The target is an ABM domain-containing protein from Catenulispora.

Target sequence: MSILSHARFTASEGQTESFERIIAELAARAIAEPGTLMYRFFRGTPGTYAVIEQYADAEAAQAHQAANADLLAQIDGCTKEVSITLHGPVGPEIREWAQQAPNVTLFEEPI

Starting nanobody, numbered sequentially along the chain: EVQLVESGGGLVQAGGSLRLSCVASGIKISGNLMAWYRQPPGNERDWVATIFGSVIAYADSVKGRFTVSRDNAKNTLYLQMNSLEPEDTATYYCWDRARRIWGQGTLVTVSS

Predicted complex (target, then binder):
């Protein structure tokens, strides 16, 4: 069963150009990853962004995060606020990470 | 509070080895995405390696020379650096994705 992720970002003041440059590179990398089924950024009100992600399984979601840690830390450096919701069977590693991350919420069981 | 403390840096000749440590408190590294970065003098911080569960990734520039590992009982992340080159000279940081925390860094200087 696939993993769905929705993240919302508020870029730090004066950092929207950097944020958009970094997410463009991240999106380009993500489409080449075999387990990443969808990875799309959207612009909201000025300075706000969302990404919609779909992974084949928990291992694919872990692999994406590990392989792109360089860009994820750069995004973190130009983001003042981020929230993440994860949907589907994320597995024990992602679950434990999310439990330690106050801005991450899990919805593991489908209806 | 969450803290990350790096150690093990120093001066080493090219071809040498060093092992860096990052001791975490207030957060468990076992269930977390942890990464090593480095900042060469006068440059931006560069990604080196990541560990998340059983998944490990390395920057191309360090593959085959650097190995990341952890000791969950000591809540410590390691970076074994072999075949060091002058280009590896940098301040090395560990990073925690769950709480978005950086350590203070440990300086590695590789002399030619």
């Amino acid at each position: 069963m696939s993993i769905l992720s929705h993240a919302r970002f508020t870029a730090s003041e004066g950092q929207t150009e950097s944020f958009e440059r970094i997410i463009a590179e991240l999106a380009a990398r993500a489409i080449a990853e075999p387990g990443t089924l969808m990875y799309r950024f959207f612009r909201g009100t000025p300075g706000t962004y969302a990404v919609i992600e779909q992974y084949a399984d928990a291992e694919a979601a872990q692999a994406h995060q590990a392989a792109n840690a360089d860009l994820l830390a750069q995004i973190d450096g130009c983001t003042k606020e981020v929230s993440i919701t994860l949907h589907g069977p994320v597995g024990p590693e992602i679950r434990e990470w999310a439990q330690q991350a106050p801005n991450v919420t899990l919805f593991e069981e489908p209806i | 509070e969450v803290q990350l403390v790096e150690s093990g840096g120093g001066l080493v000749q090219a071809g040498g080895s060093l092992r860096l440590s990052c001791v975490a408190s207030g957060i468990k590294i076992s269930g977390n995405l942890m990464a090593w970065y480095r900042q060469p003098p006068g440059n931006e911080r560069d990604w080196v390696a990541t560990i998340f569960g059983s998944v490990i990734a390395y920057a191309d520039s360090v593959k085959g020379r650097f190995t990341v590992s952890r000791d969950n009982a000591k809540n410590t992340l390691y970076l074994q650096m072999n075949s060091l080159e002058p280009e590896d000279t940098a301040t090395y940081y560990c990073w925690d994705r769950a709480r978005r925390i950086w350590g203070q860094g440990t300086l590695v200087t590789v002399s030619s």

All structures and binding outcomes here are computed predictions, not laboratory measurements.

## Step 1: Position 32

Changing the nanobody's asparagine 32 to threonine, in CDR1, is predicted to be detrimental. Both side chains only graze the target's Trp97 and Gln100, so local contacts do not explain the loss. Elsewhere, hydrogen bonds to the target's Gln62 and Gln65 disappear, though one forms to its Gln100 backbone. The starting sequence remains the working design.

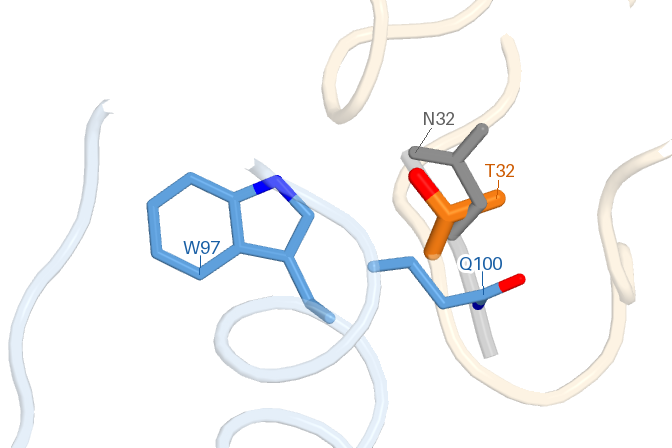
Asparagine 32 to threonine beside target Trp97 and Gln100, with the old side chain gray, the new one orange and target residues blue. These views use one predicted model apiece and draw its polar contacts as dashes; the discussion ignores those that don't recur across predictions.

## Step 2: Positions 33, 50 and 53

Changing leucine 33 to phenylalanine, threonine 50 to phenylalanine and glycine 53 to tyrosine is likely an improvement. In CDR1, Phe33 keeps leucine's contact with the target's Gln65 and also reaches its Trp97. In CDR2, Phe50 gives up threonine's hydrogen bond to the target's Ala66 backbone but still rests on Ala69. Tyr53 hydrogen-bonds to the target's Glu93 and Glu96, where glycine made little contact.

Aromatic rings may cover these helices better, but this step cannot divide the credit. All three substitutions enter the working design.

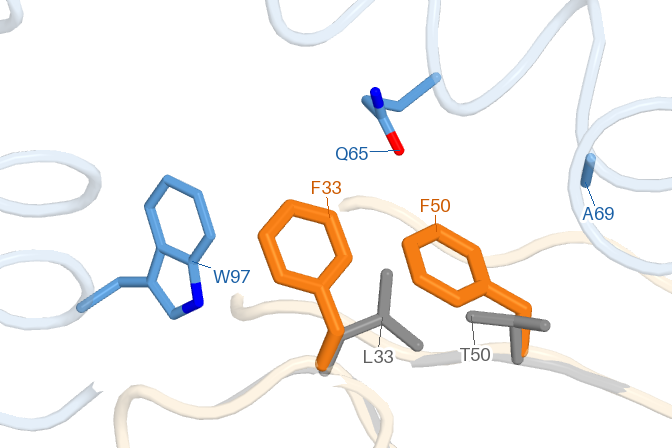
Threonine 50 and leucine 33 to phenylalanine near target Gln65, Ala69 and Trp97, with the old binder laid onto the new pose.

## Step 3: Positions 30, 31 and 53

If you change serine 30 to asparagine, glycine 31 to arginine and tyrosine 53 to asparagine, predicted binding falls sharply. Asn30 finds no steady partner, Arg31 only skims the target's Glu93 and Glu96, and Asn53 loses tyrosine's bonds to them. The nanobody's Phe52 also leaves the target's Ile94 and Trp97, which may expose a hydrophobic patch. No single substitution can be blamed, and none is kept.

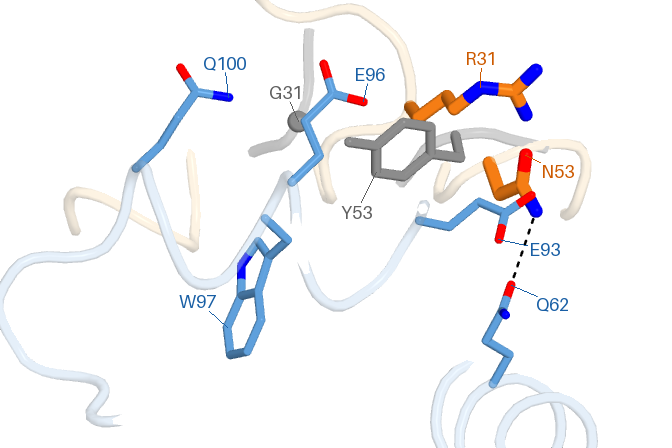
Tyrosine 53 to asparagine and glycine 31 to arginine near target Gln62, Glu93, Glu96 and Trp97.

## Step 4: Position 57

The alanine 57 to threonine mutant should bind less avidly than the working design. Ala57, in CDR2, sits lightly against the target's Ala66 and Ala69, whereas Thr57 meets its Trp97 and Gln100 because the nanobody docks differently. The loss may therefore reflect the whole pose more than this side chain. Alanine stays.

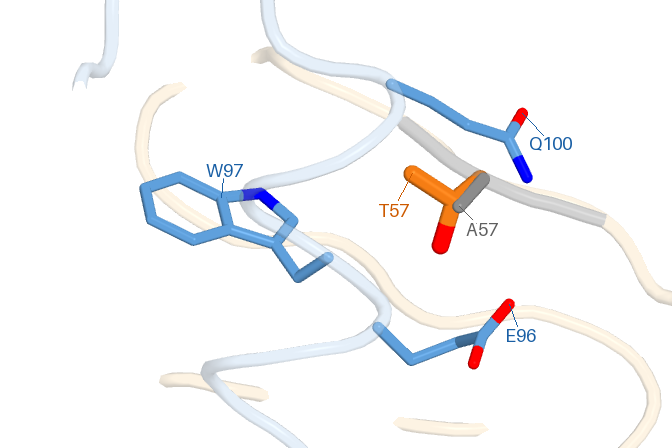
Alanine 57 to threonine near target Trp97 and Gln100, with the old binder laid onto the new pose.

## Step 5: Position 53

Returning tyrosine 53 to glycine is expected to strengthen the complex. Tyrosine's bonds to the target's Glu93 and Glu96 vanish, but the nanobody's neighboring Ser54 now hydrogen-bonds to Glu93 through both backbone and side chain. Glycine plausibly lets the loop settle closer.

Gly53 is carried forward. The working design now differs from the start only by Phe33 and Phe50, so that pair improves the prediction without tyrosine's help.

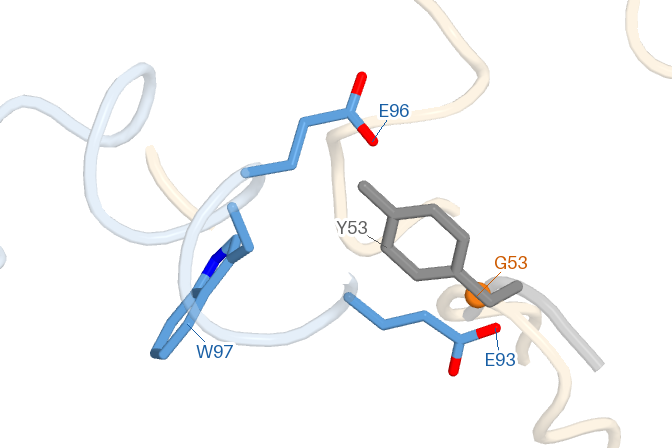
Tyrosine 53 to glycine beside target Glu93, Glu96 and Trp97.

## Step 6: Position 99

Arginine 99 to glutamine, in CDR3, raises a flag for a large predicted affinity loss. Like arginine, glutamine hydrogen-bonds to the target's Gln100 backbone and lies against Pro102, so these contacts do not explain it. Farther off, the nanobody's Asn32 and Ser54 lose their hydrogen bonds. Arginine's positive charge may matter against this acidic target, and it is retained.

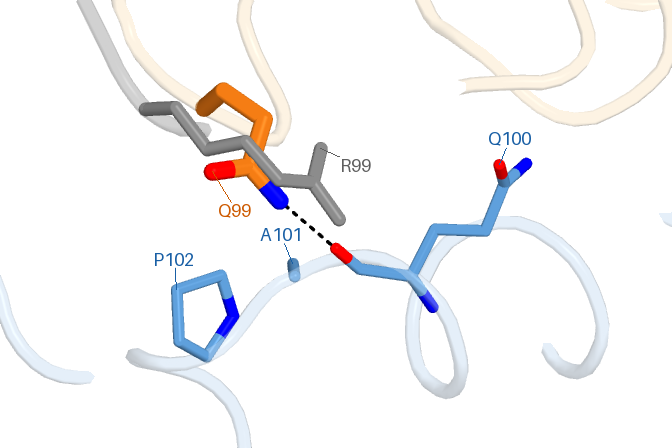
Arginine 99 to glutamine beside target Gln100, Ala101 and Pro102.

## Step 7: Positions 30, 54 and 97

For serine 30 to glutamate, serine 54 to isoleucine and arginine 97 to lysine, the computed verdict is strongly detrimental. No reliable binding pose emerges, so explanations are tentative. Isoleucine lacks the hydroxyl that bonds to the target's Glu93, lysine may not reproduce arginine's salt bridge to its Asp76, and glutamate brings negative charge near its Glu96. The working design stands.

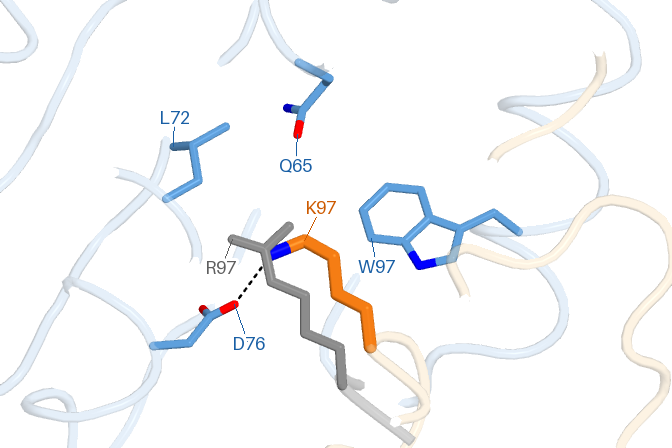
Arginine 97 to lysine with target Gln65, Leu72, Asp76 and Trp97.

## Step 8: Positions 31, 52 and 54

Changing glycine 31 to aspartate, phenylalanine 52 to glutamate and serine 54 to methionine is likely a major setback. The model cannot place this variant with confidence. In the working design, Gly31's backbone bonds to the target's Gln100, Phe52 covers its Ile94 and Trp97, and Ser54 holds its Glu93. Putting a charge on that hydrophobic patch could be costly, as could losing the hydroxyl. All three are discarded.

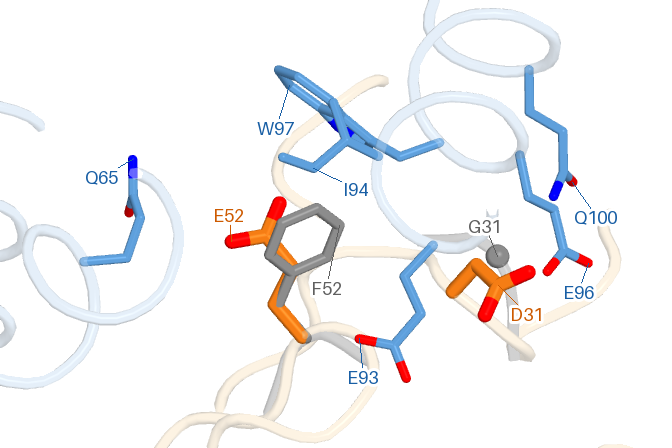
Glycine 31 to aspartate and phenylalanine 52 to glutamate near target Glu93, Ile94, Trp97 and Gln100, with the variant laid onto the earlier pose.

## Step 9: Position 30

If you change serine 30 to threonine, predicted binding stays about the same. Either residue just brushes the target's Glu96, so the extra methyl group probably has little to engage or disturb. Serine stays.

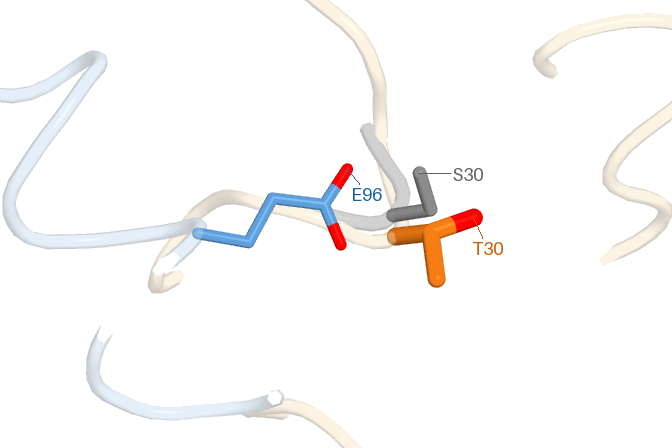
Serine 30 to threonine beside target Glu96.

## Step 10: Position 99

The arginine 99 to threonine mutant should bind far less avidly than the working design. Arginine bonds to the target's Gln100 backbone and leans on Pro102, while threonine hardly reaches either. Since glutamine keeps those contacts and also fares badly, reach alone seems insufficient. Arginine stays.

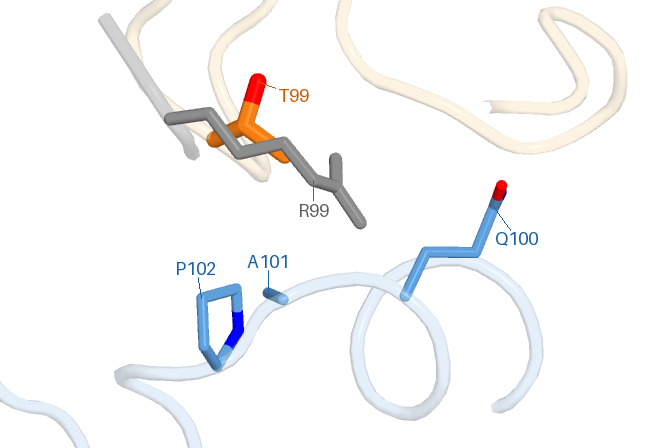
Arginine 99 to threonine beside target Gln100, Ala101 and Pro102.

## Step 11: Position 99

Arginine 99 to alanine is expected to weaken the complex greatly. Alanine makes no lasting contact, and the nanobody's adjacent Arg100 loses hydrogen bonds to the target's Asp76 and Thr79. Glutamine, threonine and alanine all remove a positive charge, which supports an electrostatic role without proving it. The working design is unchanged.

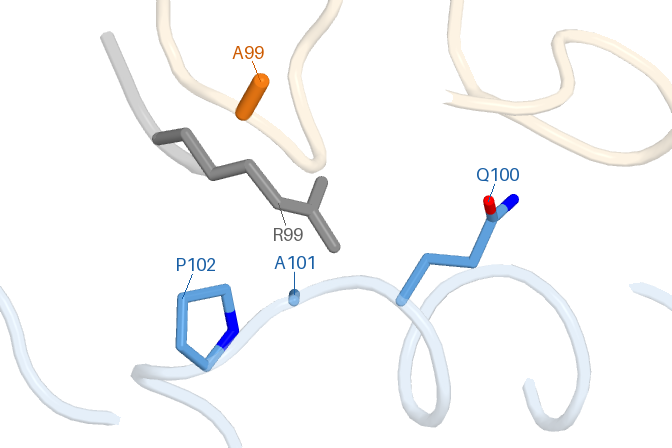
Arginine 99 to alanine beside target Gln100, Ala101 and Pro102.

## Step 12: Positions 31, 50 and 57

Glycine 31 to aspartate, phenylalanine 50 to glycine and alanine 57 to serine together flag a large predicted affinity loss. Asp31 lies near the target's Glu93 and Glu96, where like charges probably repel, and Gly50 leaves its Ala69 mostly uncovered. Ser57 gains contact with the target's Ala66 and Ala67, but its own effect cannot be separated. None is adopted.

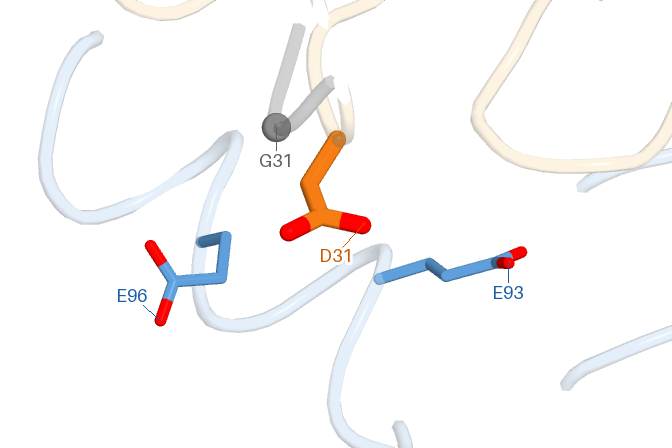
Glycine 31 to aspartate near target Glu93 and Glu96, with the old binder laid onto the new pose.

## Step 13: Position 95

For tryptophan 95 to histidine, at the base of CDR3, the computed verdict is detrimental. Tryptophan rests against the target's Asp76, whereas histidine has no steady contact, and the nanobody's Arg100 loses a hydrogen bond to the target's Thr79. The smaller ring probably cannot span the gap. Tryptophan stays.

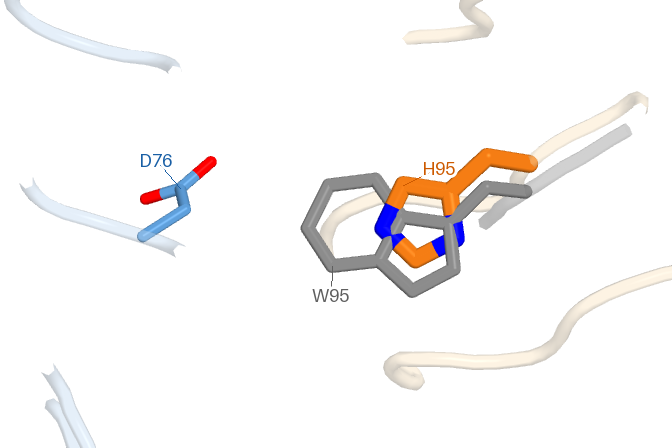
Tryptophan 95 to histidine beside target Asp76.

## Step 14: Positions 30, 50 and 54

Changing serine 30 to aspartate, phenylalanine 50 to methionine and serine 54 to asparagine is likely a setback. Asp30 gains a backbone hydrogen bond to the target's Gln100 but sits near the like charge of its Glu96. Met50 touches the target's Ala69 more lightly than the ring does, and Asn54 keeps only the backbone bond to its Glu93. Any of these could contribute, and none is kept.

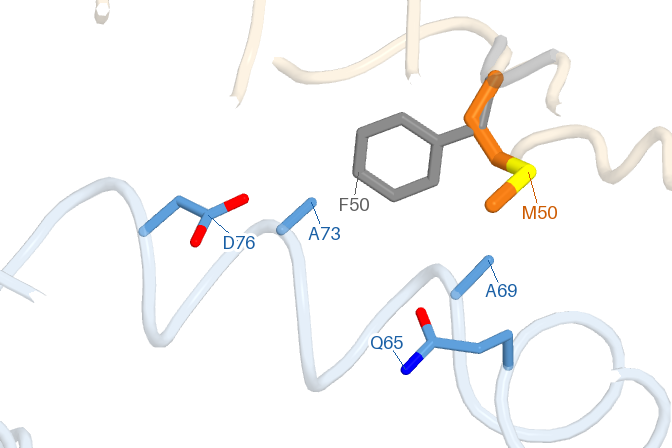
Phenylalanine 50 to methionine near target Gln65, Ala69 and Ala73.

## Step 15: Position 57

If you change alanine 57 to threonine in the current working design, predicted binding goes up. Threonine fits against the target's Ala66 and Ala69, which alanine only grazes, probably filling a small gap. The nanobody's Phe33 also regains contact with the target's Gln65.

The same substitution fares worse in step 4, with Tyr53 present and an altered pose, so its value appears to depend on context. Thr57 joins the working design.

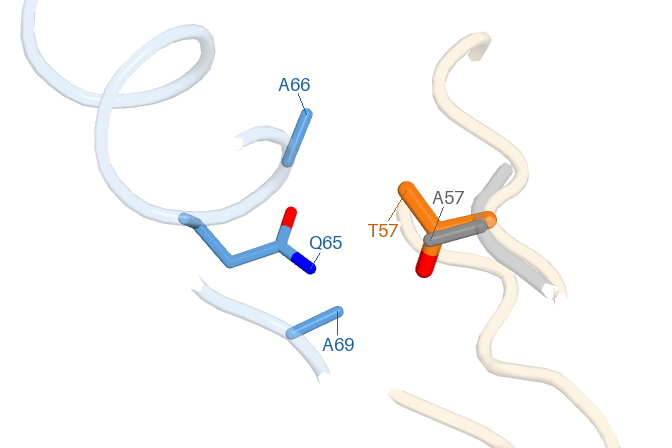
Alanine 57 to threonine beside target Gln65, Ala66 and Ala69.

## Step 16: Positions 33, 50 and 97

With phenylalanine 33 to aspartate, phenylalanine 50 to serine and arginine 97 to histidine, the mutant should bind far less avidly. Asp33 trades packing for a hydrogen bond to the target's Gln65, Ser50 loses the ring's contacts with its Ala69 and Ala73, and His97 offers its Asp76 a hydrogen bond in place of a salt bridge. The new polar contacts apparently cannot replace the lost packing and charge pairing. The working design stands.

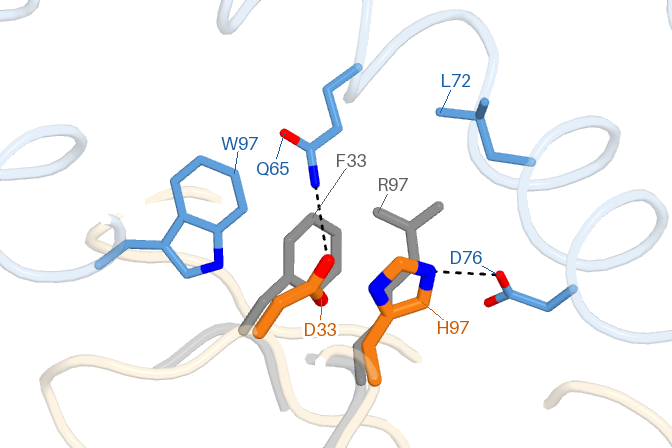
Arginine 97 to histidine and phenylalanine 33 to aspartate near target Gln65, Leu72, Asp76 and Trp97.

## What the predictions favor

The best design comes from step 15 and carries leucine 33 to phenylalanine, threonine 50 to phenylalanine and alanine 57 to threonine. It has a confidently modelled interface and is predicted to bind far better than the start.

Final sequence: EVQLVESGGGLVQAGGSLRLSCVASGIKISGNFMAWYRQPPGNERDWVAFIFGSVITYADSVKGRFTVSRDNAKNTLYLQMNSLEPEDTATYYCWDRARRIWGQGTLVTVSS

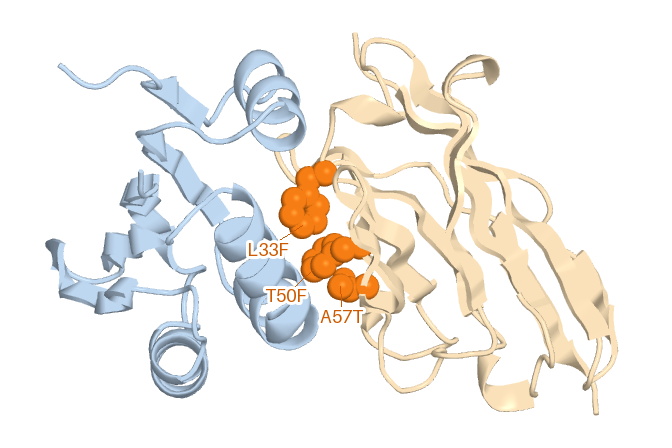
The final complex, with the target pale blue, the binder pale orange and side chains that differ from the start as orange spheres.

The predictions favor close packing along the target's helix from Gln65 to Ala73, supplied by the nanobody's aromatic Phe33, Trp47 and Phe50 and its compact Thr57. Phe52 adds a hydrophobic cover for the target's Ile94 and Trp97.

Around the target's Asp76, they favor the large ring of Trp95, a salt bridge from Arg97 and hydrogen bonds from Arg100. Arg99, against the target's Gln100 and Pro102, tolerates none of the replacements tried. The nanobody's Gly31 and Asn32 also bond to that glutamine, while Gly53 appears to leave room for Ser54's hydroxyl to hold the target's Glu93.

Avoid neutral residues at position 99 and a smaller ring at 95. On the weaker evidence of combined substitutions, also avoid acidic residues at 30, 31 and 52, near the target's Glu93 and Glu96, and the loss of the aromatics at 33 and 50, Ser54 or Arg97.